Mutational analysis of a nanobody against a DUF192 domain-containing protein

The starting design was a 119-residue nanobody modelled against a DUF192 domain-containing protein from Lentisphaerota, with CDR2 and CDR3 making most of the contacts. All structures and binding effects described here come from prediction rather than experiment.

Target sequence: MKSLITSILLLCLLPKTLCADKPRYWPLLIGDMFFDKIELALTDEEQQKGLMWRRKLEPEQGMLFVYQSERMLSFWMKNTLLPLDIVFLDRDGVVVAIKEMQPEPGQGEQESLQEYERRLPSYGSELPAAYALELKQGSCAMLGLQVGDKIELHTLALQKMRAQSVK

Starting nanobody, numbered sequentially: EVQLVESGGGVVQPGGSLRLSCAASGSIGDVLAPAWYRQAPGKQRELVALILFPTYIHSADSVKGRFTISRVNAKDTVYLQMNSLRPEDTALYYCYMMYDTDEGTESYWGQGTLVTVSS

Folding the sequences together gives this model.
Amino acid sequence: MKSLITSILLLCLLPKTLCADKPRYWPLLIGDMFFDKIELALTDEEQQKGLMWRRKLEPEQGMLFVYQSERMLSFWMKNTLLPLDIVFLDRDGVVVAIKEMQPEPGQGEQESLQEYERRLPSYGSELPAAYALELKQGSCAMLGLQVGDKIELHTLALQKMRAQSVK
Amino acid sequence: EVQLVESGGGVVQPGGSLRLSCAASGSIGDVLAPAWYRQAPGKQRELVALILFPTYIHSADSVKGRFTISRVNAKDTVYLQMNSLRPEDTALYYCYMMYDTDEGTESYWGQGTLVTVSS
Repeated sequence: MKSLITSILLLCLLPKTLCADKPRYWPLLIGDMFFDKIELALTDEEQQKGLMWRRKLEPEQGMLFVYQSERMLSFWMKNTLLPLDIVFLDRDGVVVAIKEMQPEPGQGEQESLQEYERRLPSYGSELPAAYALELKQGSCAMLGLQVGDKIELHTLALQKMRAQSVK
Repeated sequence: EVQLVESGGGVVQPGGSLRLSCAASGSIGDVLAPAWYRQAPGKQRELVALILFPTYIHSADSVKGRFTISRVNAKDTVYLQMNSLRPEDTALYYCYMMYDTDEGTESYWGQGTLVTVSS
């Protein structure tokens, strides 16, 4: 990891930085549908937050999680209010798994964080993946998206952006 | 801020051609996905064509083989070449540009240019 994290975090906190609070969107075309409001999750902090607490997700919205290399990925619906589809993609943008993810009851008032997290289902990539794409549930079915399909990601640009933003 | 100005619309006979242009008033960052949309009377706005990053080009099935989006290198100018025009291509055509800026992502729409295909 680069030591850039400390400098970026301090910069983003002190000036109420526009770079930490502004969404960075990425264009994706899947079938006939252009998604022009896919947020990027490049840093560990962005990836841990994901789509937590979102109350609405329009059809052209979603989140693309960008990892440095292929690995077994595991996702949960912690603090996530909307039902989602998740698409796991290998380093070439080929779909390796698709899952439907359901919201879980929120953390109870008498429930510790550890107890809450322990009861959350895990949704895995099943094969190594370098990207995960979260969309409004039903999007994958509407698009006819299947394992083995390729999504054009412009992977070189995404990895450059990730490297510039991570530690 | 950026203003997008479309030009090149007009009245043309079936089978004819038009070339639409979209010029940006300035540059605020890298253009990620220039696109053309259209809206026919009584219909929803629909994607016509887009460029995804430098080389991936998409045209909607209804115009595939007839319409081609292009851009000039390093310019914020985008074209739509429309060939073999049909009456059903009559619509208001909108330019769309998505920019990646240091402060985040910003999207802009033009005001539209009317294309009418009639004999």

CDR1 and CDR2 covered the target's Trp26, Pro27, Leu29 and Phe34, with CDR2 extending to Glu152 and His154. CDR3 lay along target residues Arg24 to Pro27 and reached Phe34 and Asp36.

(1) The first mutant combined Y56L in CDR2 with D102P and E103D in CDR3. Tyr56 had rested against target Glu152, while Asp102 and Glu103 grazed target Arg24 and Lys22, respectively. The combination was computed to be favorable and became the parent sequence. Leu56 kept the Glu152 contact, and the backbones of binder Thr101 and Pro102 gained hydrogen bonds to Arg24. Proline may have stiffened the loop, though its contribution was not isolated.

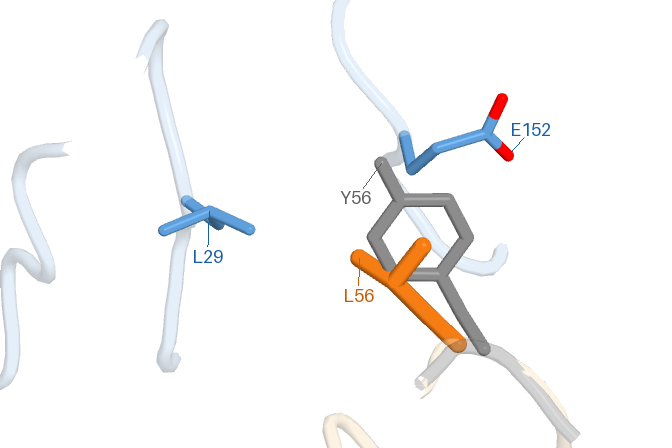
Y56L near target Leu29 and Glu152, with the old side chain gray, the new one orange and target residues blue. In every panel, a dashed line is a polar contact in that particular model; the text follows the consensus of the predictions, so the two can differ.

(2) L52Q, Y96M and D100E altered three contacts. Leu52 had lain against target Pro27, Leu28 and Leu29, Tyr96 touched Phe34 and hydrogen-bonded to Asp36, and Asp100 formed a salt bridge with Arg24. This mutant was computed to be strongly unfavorable. It could not be placed reliably on the target, so a penalty for putting polar glutamine on a hydrophobic patch remained only one possible explanation.

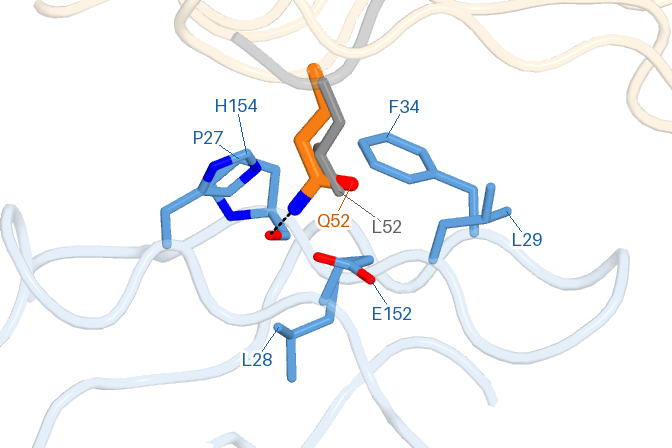
L52Q with target Pro27, Leu28, Leu29, Phe34, Glu152 and His154.

(3) H58K replaced a CDR2 histidine that touched target Leu29 and Asp32. The computed effect was unfavorable. Although lysine formed a salt bridge with Asp32, binder Leu50 lost target Leu29 and binder Tyr96 lost target Phe34. The charge pair apparently did not repay the disturbed hydrophobic packing.

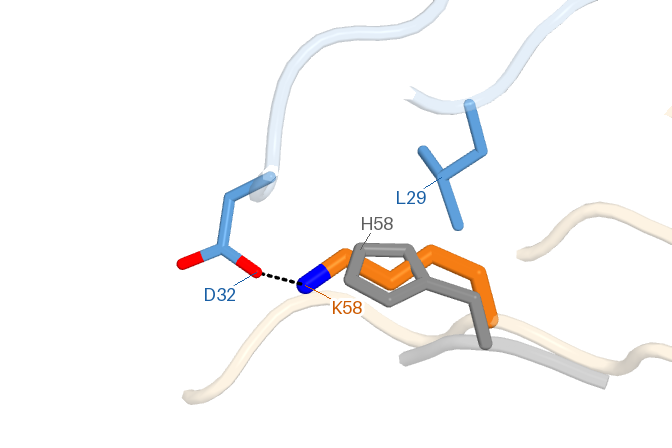
H58K with target Leu29 and Asp32.

(4) H58N put a small amide in place of the same histidine, beside target Leu29 and Asp32. It too was computed to be unfavorable. Asparagine touched only Leu29, and binder Leu50 again lost that residue, suggesting that the histidine ring supported neighboring contacts better than either replacement.

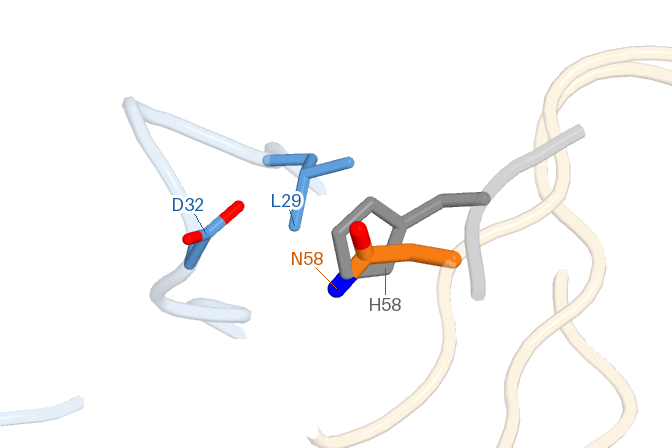
H58N with target Leu29 and Asp32.

(5) L52V, L56N and D103T were introduced together. Leu52 had covered target Pro27 to Leu29, Leu56 touched Glu152, and Asp103 brushed Lys22. The computed effect was about neutral, and the parent sequence was retained. Val52 met target Pro27 and His154, while Asn56 and Thr103 made only glancing contacts. A smaller hydrophobic residue at position 52 thus seemed tolerable in this combination.

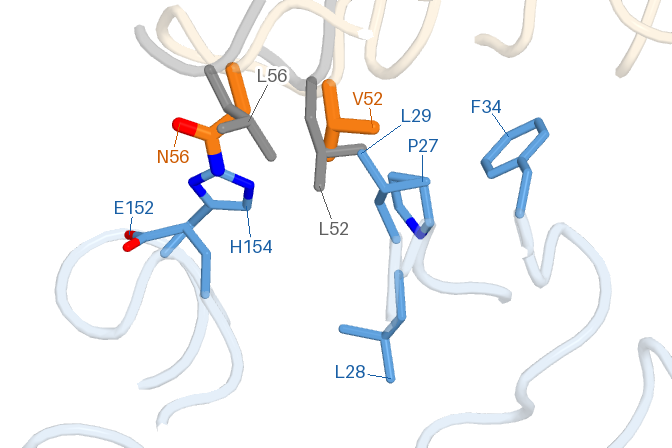
L52V and L56N with target Pro27, Leu28, Leu29, Phe34, Glu152 and His154.

(6) Y96V removed the CDR3 tyrosine that contacted target Phe34 and hydrogen-bonded to Asp36. On its own, this mutation was computed to be strongly unfavorable. Valine made no lasting contact, and binder Met98 also lost Asp36. The short side chain probably could not span the gap that tyrosine had filled.

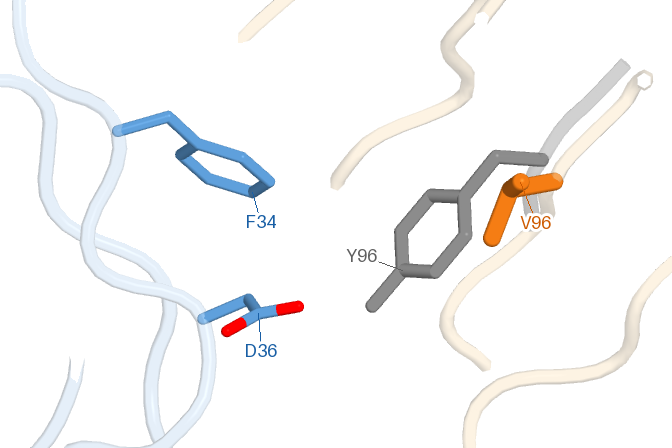
Y96V with target Phe34 and Asp36.

(7) The next mutant carried L56S, Y96M and G104I. Leu56 had touched target Glu152, Tyr96 engaged Phe34 and Asp36, and Gly104 skimmed Pro23 and Arg24. Together they were computed to be unfavorable. Ser56 hydrogen-bonded to Glu152, Ile104 met target Lys22, and Met96 reached Phe34 but not Asp36. Losing the tyrosine may have outweighed the gains, even though binder Ser107 now hydrogen-bonded to Asp36.

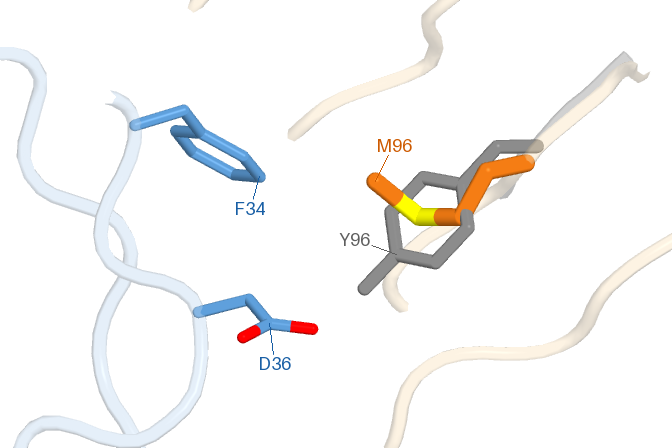
Y96M with target Phe34 and Asp36.

(8) L52I changed only the branching of the CDR2 side chain lying on target Pro27, Leu28 and Leu29. The result was computed to be favorable and was carried forward. Isoleucine kept Pro27 and Leu28 and exchanged Leu29 for Phe34 and His154, while binder His58 and the backbone of framework Asp61 gained hydrogen bonds to target Asp32. Its shape probably seated CDR2 better on this largely hydrophobic surface.

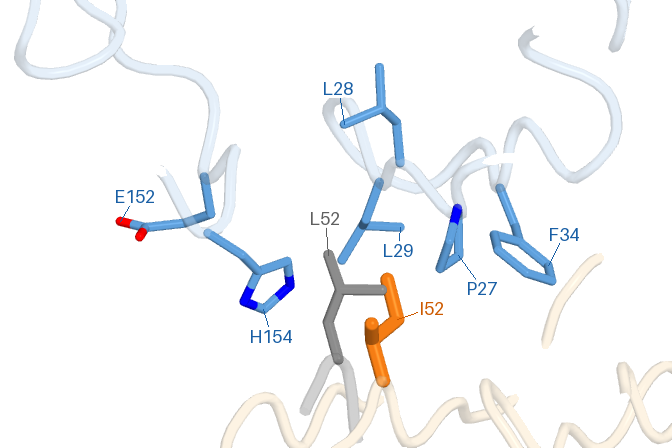
L52I with target Pro27, Leu28, Leu29, Phe34, Glu152 and His154.

(9) L32V in CDR1 accompanied P54D and T55D in CDR2. Leu32 had only grazed target Tyr25, and neither Pro54 nor Thr55 held a steady contact. Computed to be favorable, this mutant became the parent sequence. Of the new residues, only Asp55 even brushed the target, at His154. However, binder Phe53 regained contacts with target Trp26, Pro27 and His154, so the benefit may have come indirectly through loop positioning.

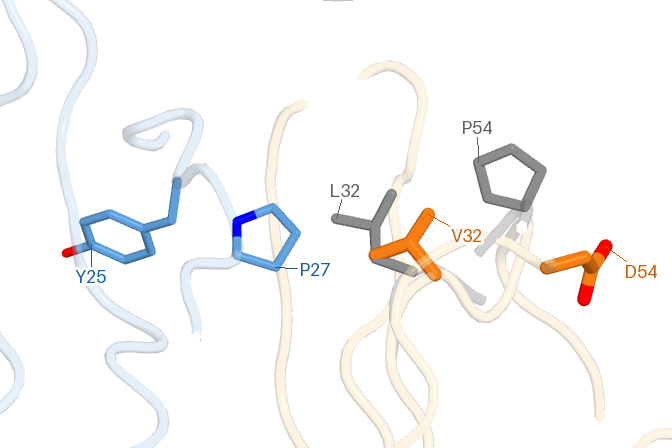
L32V and P54D with target Tyr25 and Pro27.

(10) T101L, G104N and E106Y all fell in CDR3. The Thr101 backbone had hydrogen-bonded to target Arg24, Gly104 skimmed Lys22 to Arg24, and Glu106 formed a salt bridge with Lys22. Little net change was computed, and the parent sequence stayed. Leu101 and Tyr106 lacked steady contacts, Asn104 grazed Arg24, and binder Asp100 lost its salt bridge. These polar interactions may have contributed little, or a new contact between binder Met98 and target Phe34 may have compensated.

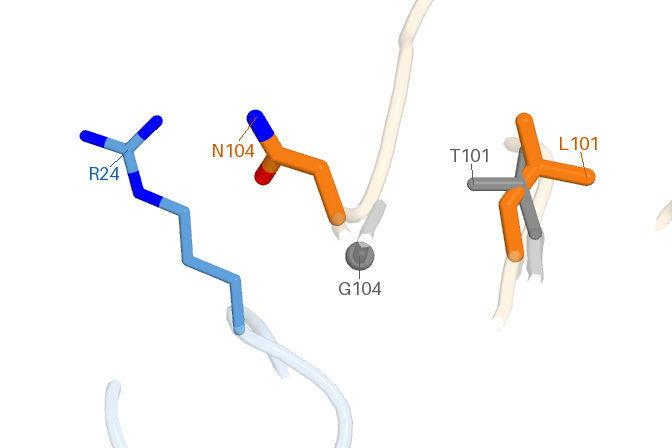
G104N and T101L near target Arg24, with the old binder laid onto the new pose.

(11) D55F replaced a CDR2 aspartate that lightly touched target His154. It was computed to be roughly neutral and was not adopted. Phenylalanine covered target Glu152, Leu153 and His154, but binder Ile52 and Phe53 lost His154, and Asp100 lost its bridge to target Arg24. The ring seemed to trade one set of contacts for another.

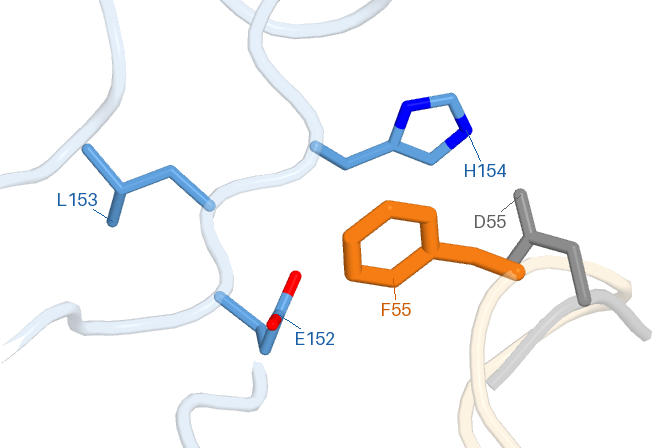
D55F near target Glu152, Leu153 and His154, with the old binder laid onto the new pose.

(12) T101V exchanged a hydroxyl for a methyl group in a residue whose backbone hydrogen-bonded to target Arg24. The computed effect was negligible, leaving the parent sequence in place. Valine preserved the bond, and binder Pro102 regained its own, suggesting that the hydroxyl was dispensable.

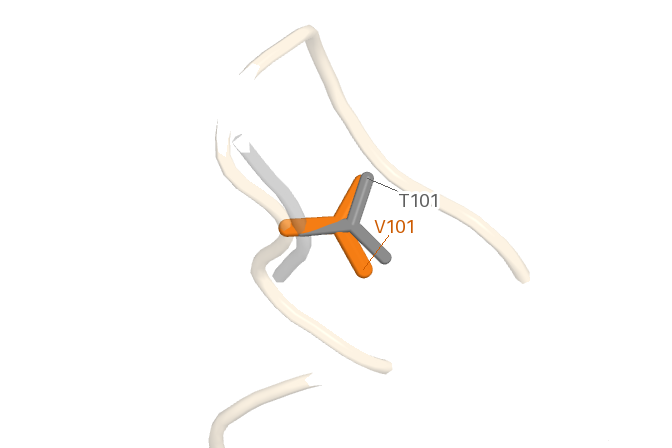
T101V, with no target residue close enough to be drawn.

(13) M98R, D100L and T105S were combined in CDR3. Met98 had touched target Tyr25, Pro27 and Asp36, and Asp100 paired with Arg24. Thr105 lay against Arg24 and Tyr25 and hydrogen-bonded to the backbones of Pro23 and Tyr25. The set was computed to be unfavorable. Arg98 hydrogen-bonded to the Asp36 backbone but lost Pro27, Leu100 met target Trp26 and Met161, and Ser105 kept only the Tyr25 bond. Reduced packing at positions 98 and 105 was a plausible cause.

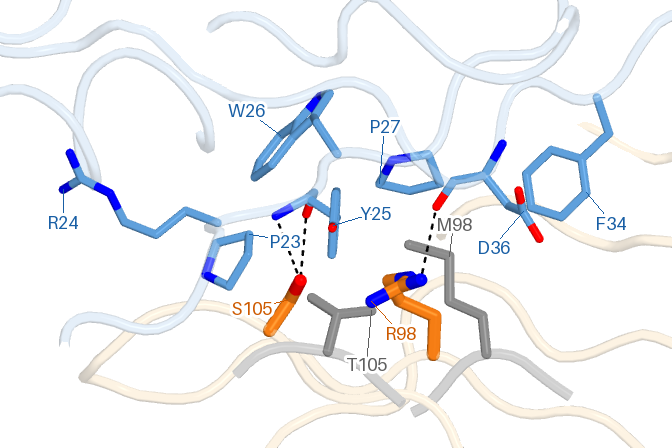
M98R and T105S with target Pro23 to Pro27, Phe34 and Asp36.

(14) A33V in CDR1 was joined by Y96F and T105I. Ala33 had touched target Phe34, Tyr96 engaged Phe34 and Asp36, and Thr105 bound along Pro23 to Tyr25. An unfavorable effect was computed. Val33 added target Pro27, but Phe96 kept its packing without the Asp36 hydrogen bond, and Ile105 touched only target Trp26. Removing either hydroxyl could have been responsible.

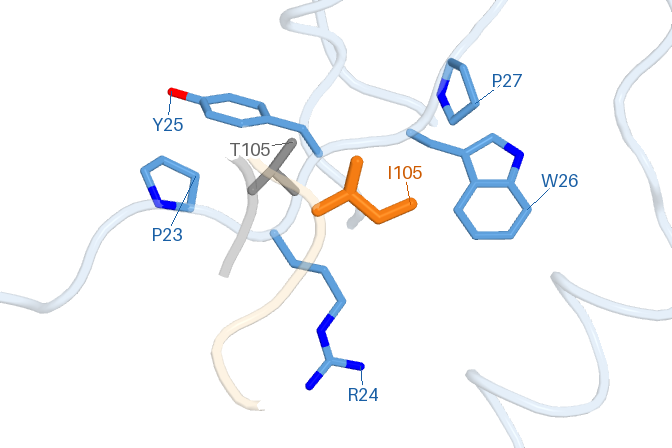
T105I with target Pro23, Arg24, Tyr25, Trp26 and Pro27.

(15) L56I, T105V and E106G were tested together. Leu56 had contacted target Leu29, Glu152 and His154, Thr105 bound along Pro23 to Tyr25, and Glu106 paired with Lys22. This mutant was computed to be unfavorable. Ile56 lost Leu29 and Gly106 lost the salt bridge, while Val105 packed against Arg24 and Tyr25 without hydrogen bonds. Since valine closely matches threonine in shape, the missing hydroxyl was a likely, though unisolated, contributor.

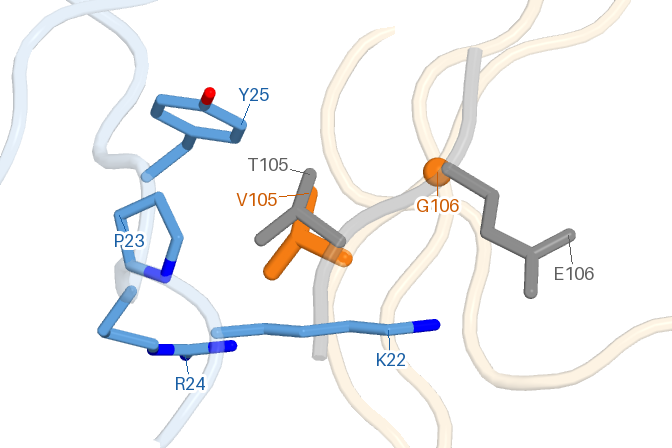
T105V and E106G with target Lys22, Pro23, Arg24 and Tyr25.

(16) L50R and L56Y in CDR2 were combined with G104S. Leu50 had covered target Leu29 and Phe34, Leu56 touched Leu29, Glu152 and His154, and Gly104 skimmed Lys22 to Arg24. The outcome was computed to be strongly unfavorable, and no reliable binding mode emerged. Because tyrosine had occupied position 56 at the start, a charged arginine on the hydrophobic patch was the likeliest cause.

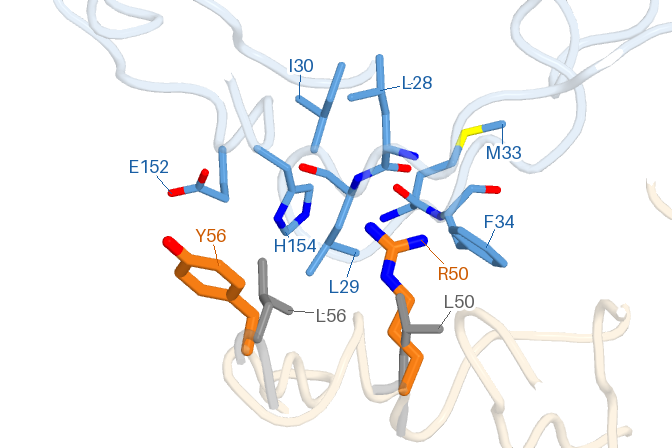
L56Y and L50R near target Leu28, Leu29, Ile30, Met33, Phe34, Glu152 and His154, with the mutant laid onto the earlier design's pose.

The best design was mutant 9, carrying L32V, L52I, P54D, T55D, Y56L, D102P and E103D. It was computed to be far more favorable than the start, with a confidently modelled interface.

Final sequence: EVQLVESGGGVVQPGGSLRLSCAASGSIGDVVAPAWYRQAPGKQRELVALIIFDDLIHSADSVKGRFTISRVNAKDTVYLQMNSLRPEDTALYYCYMMYDTPDGTESYWGQGTLVTVSS

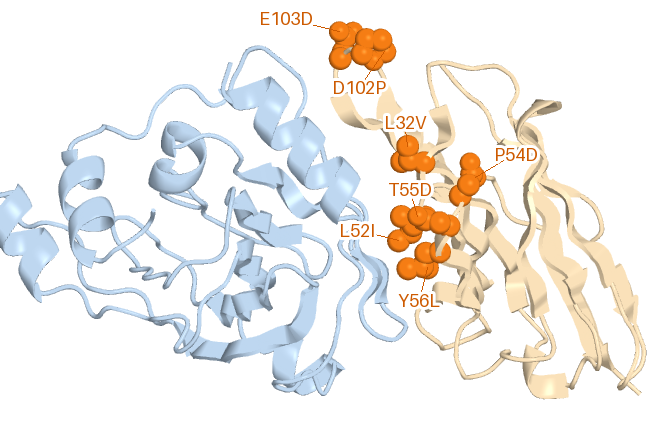
The final complex, with the target pale blue, the binder pale orange and side chains that differ from the start shown as orange spheres.

Overall, the predictions favored hydrophobic cover for the target's Trp26 to Leu29, Phe34 and His154, supplied by binder Ala33, Leu50, Ile52, Phe53, Leu56 and Met98. Around this core they favored Tyr96 for reaching Phe34 and Asp36, His58 beside Leu29 and Asp32, and, on evidence from combined mutations only, Thr105 against the target backbone at Pro23 to Tyr25. Binder positions 55 and 101 were more tolerant, and salt bridges to target Lys22 and Arg24 could be lost without a net computed cost. The predictions argued against shortening Tyr96 or replacing His58 and, less directly, against removing the hydroxyls at binder positions 96 and 105 or placing polar or charged side chains at 50, 52 and 98.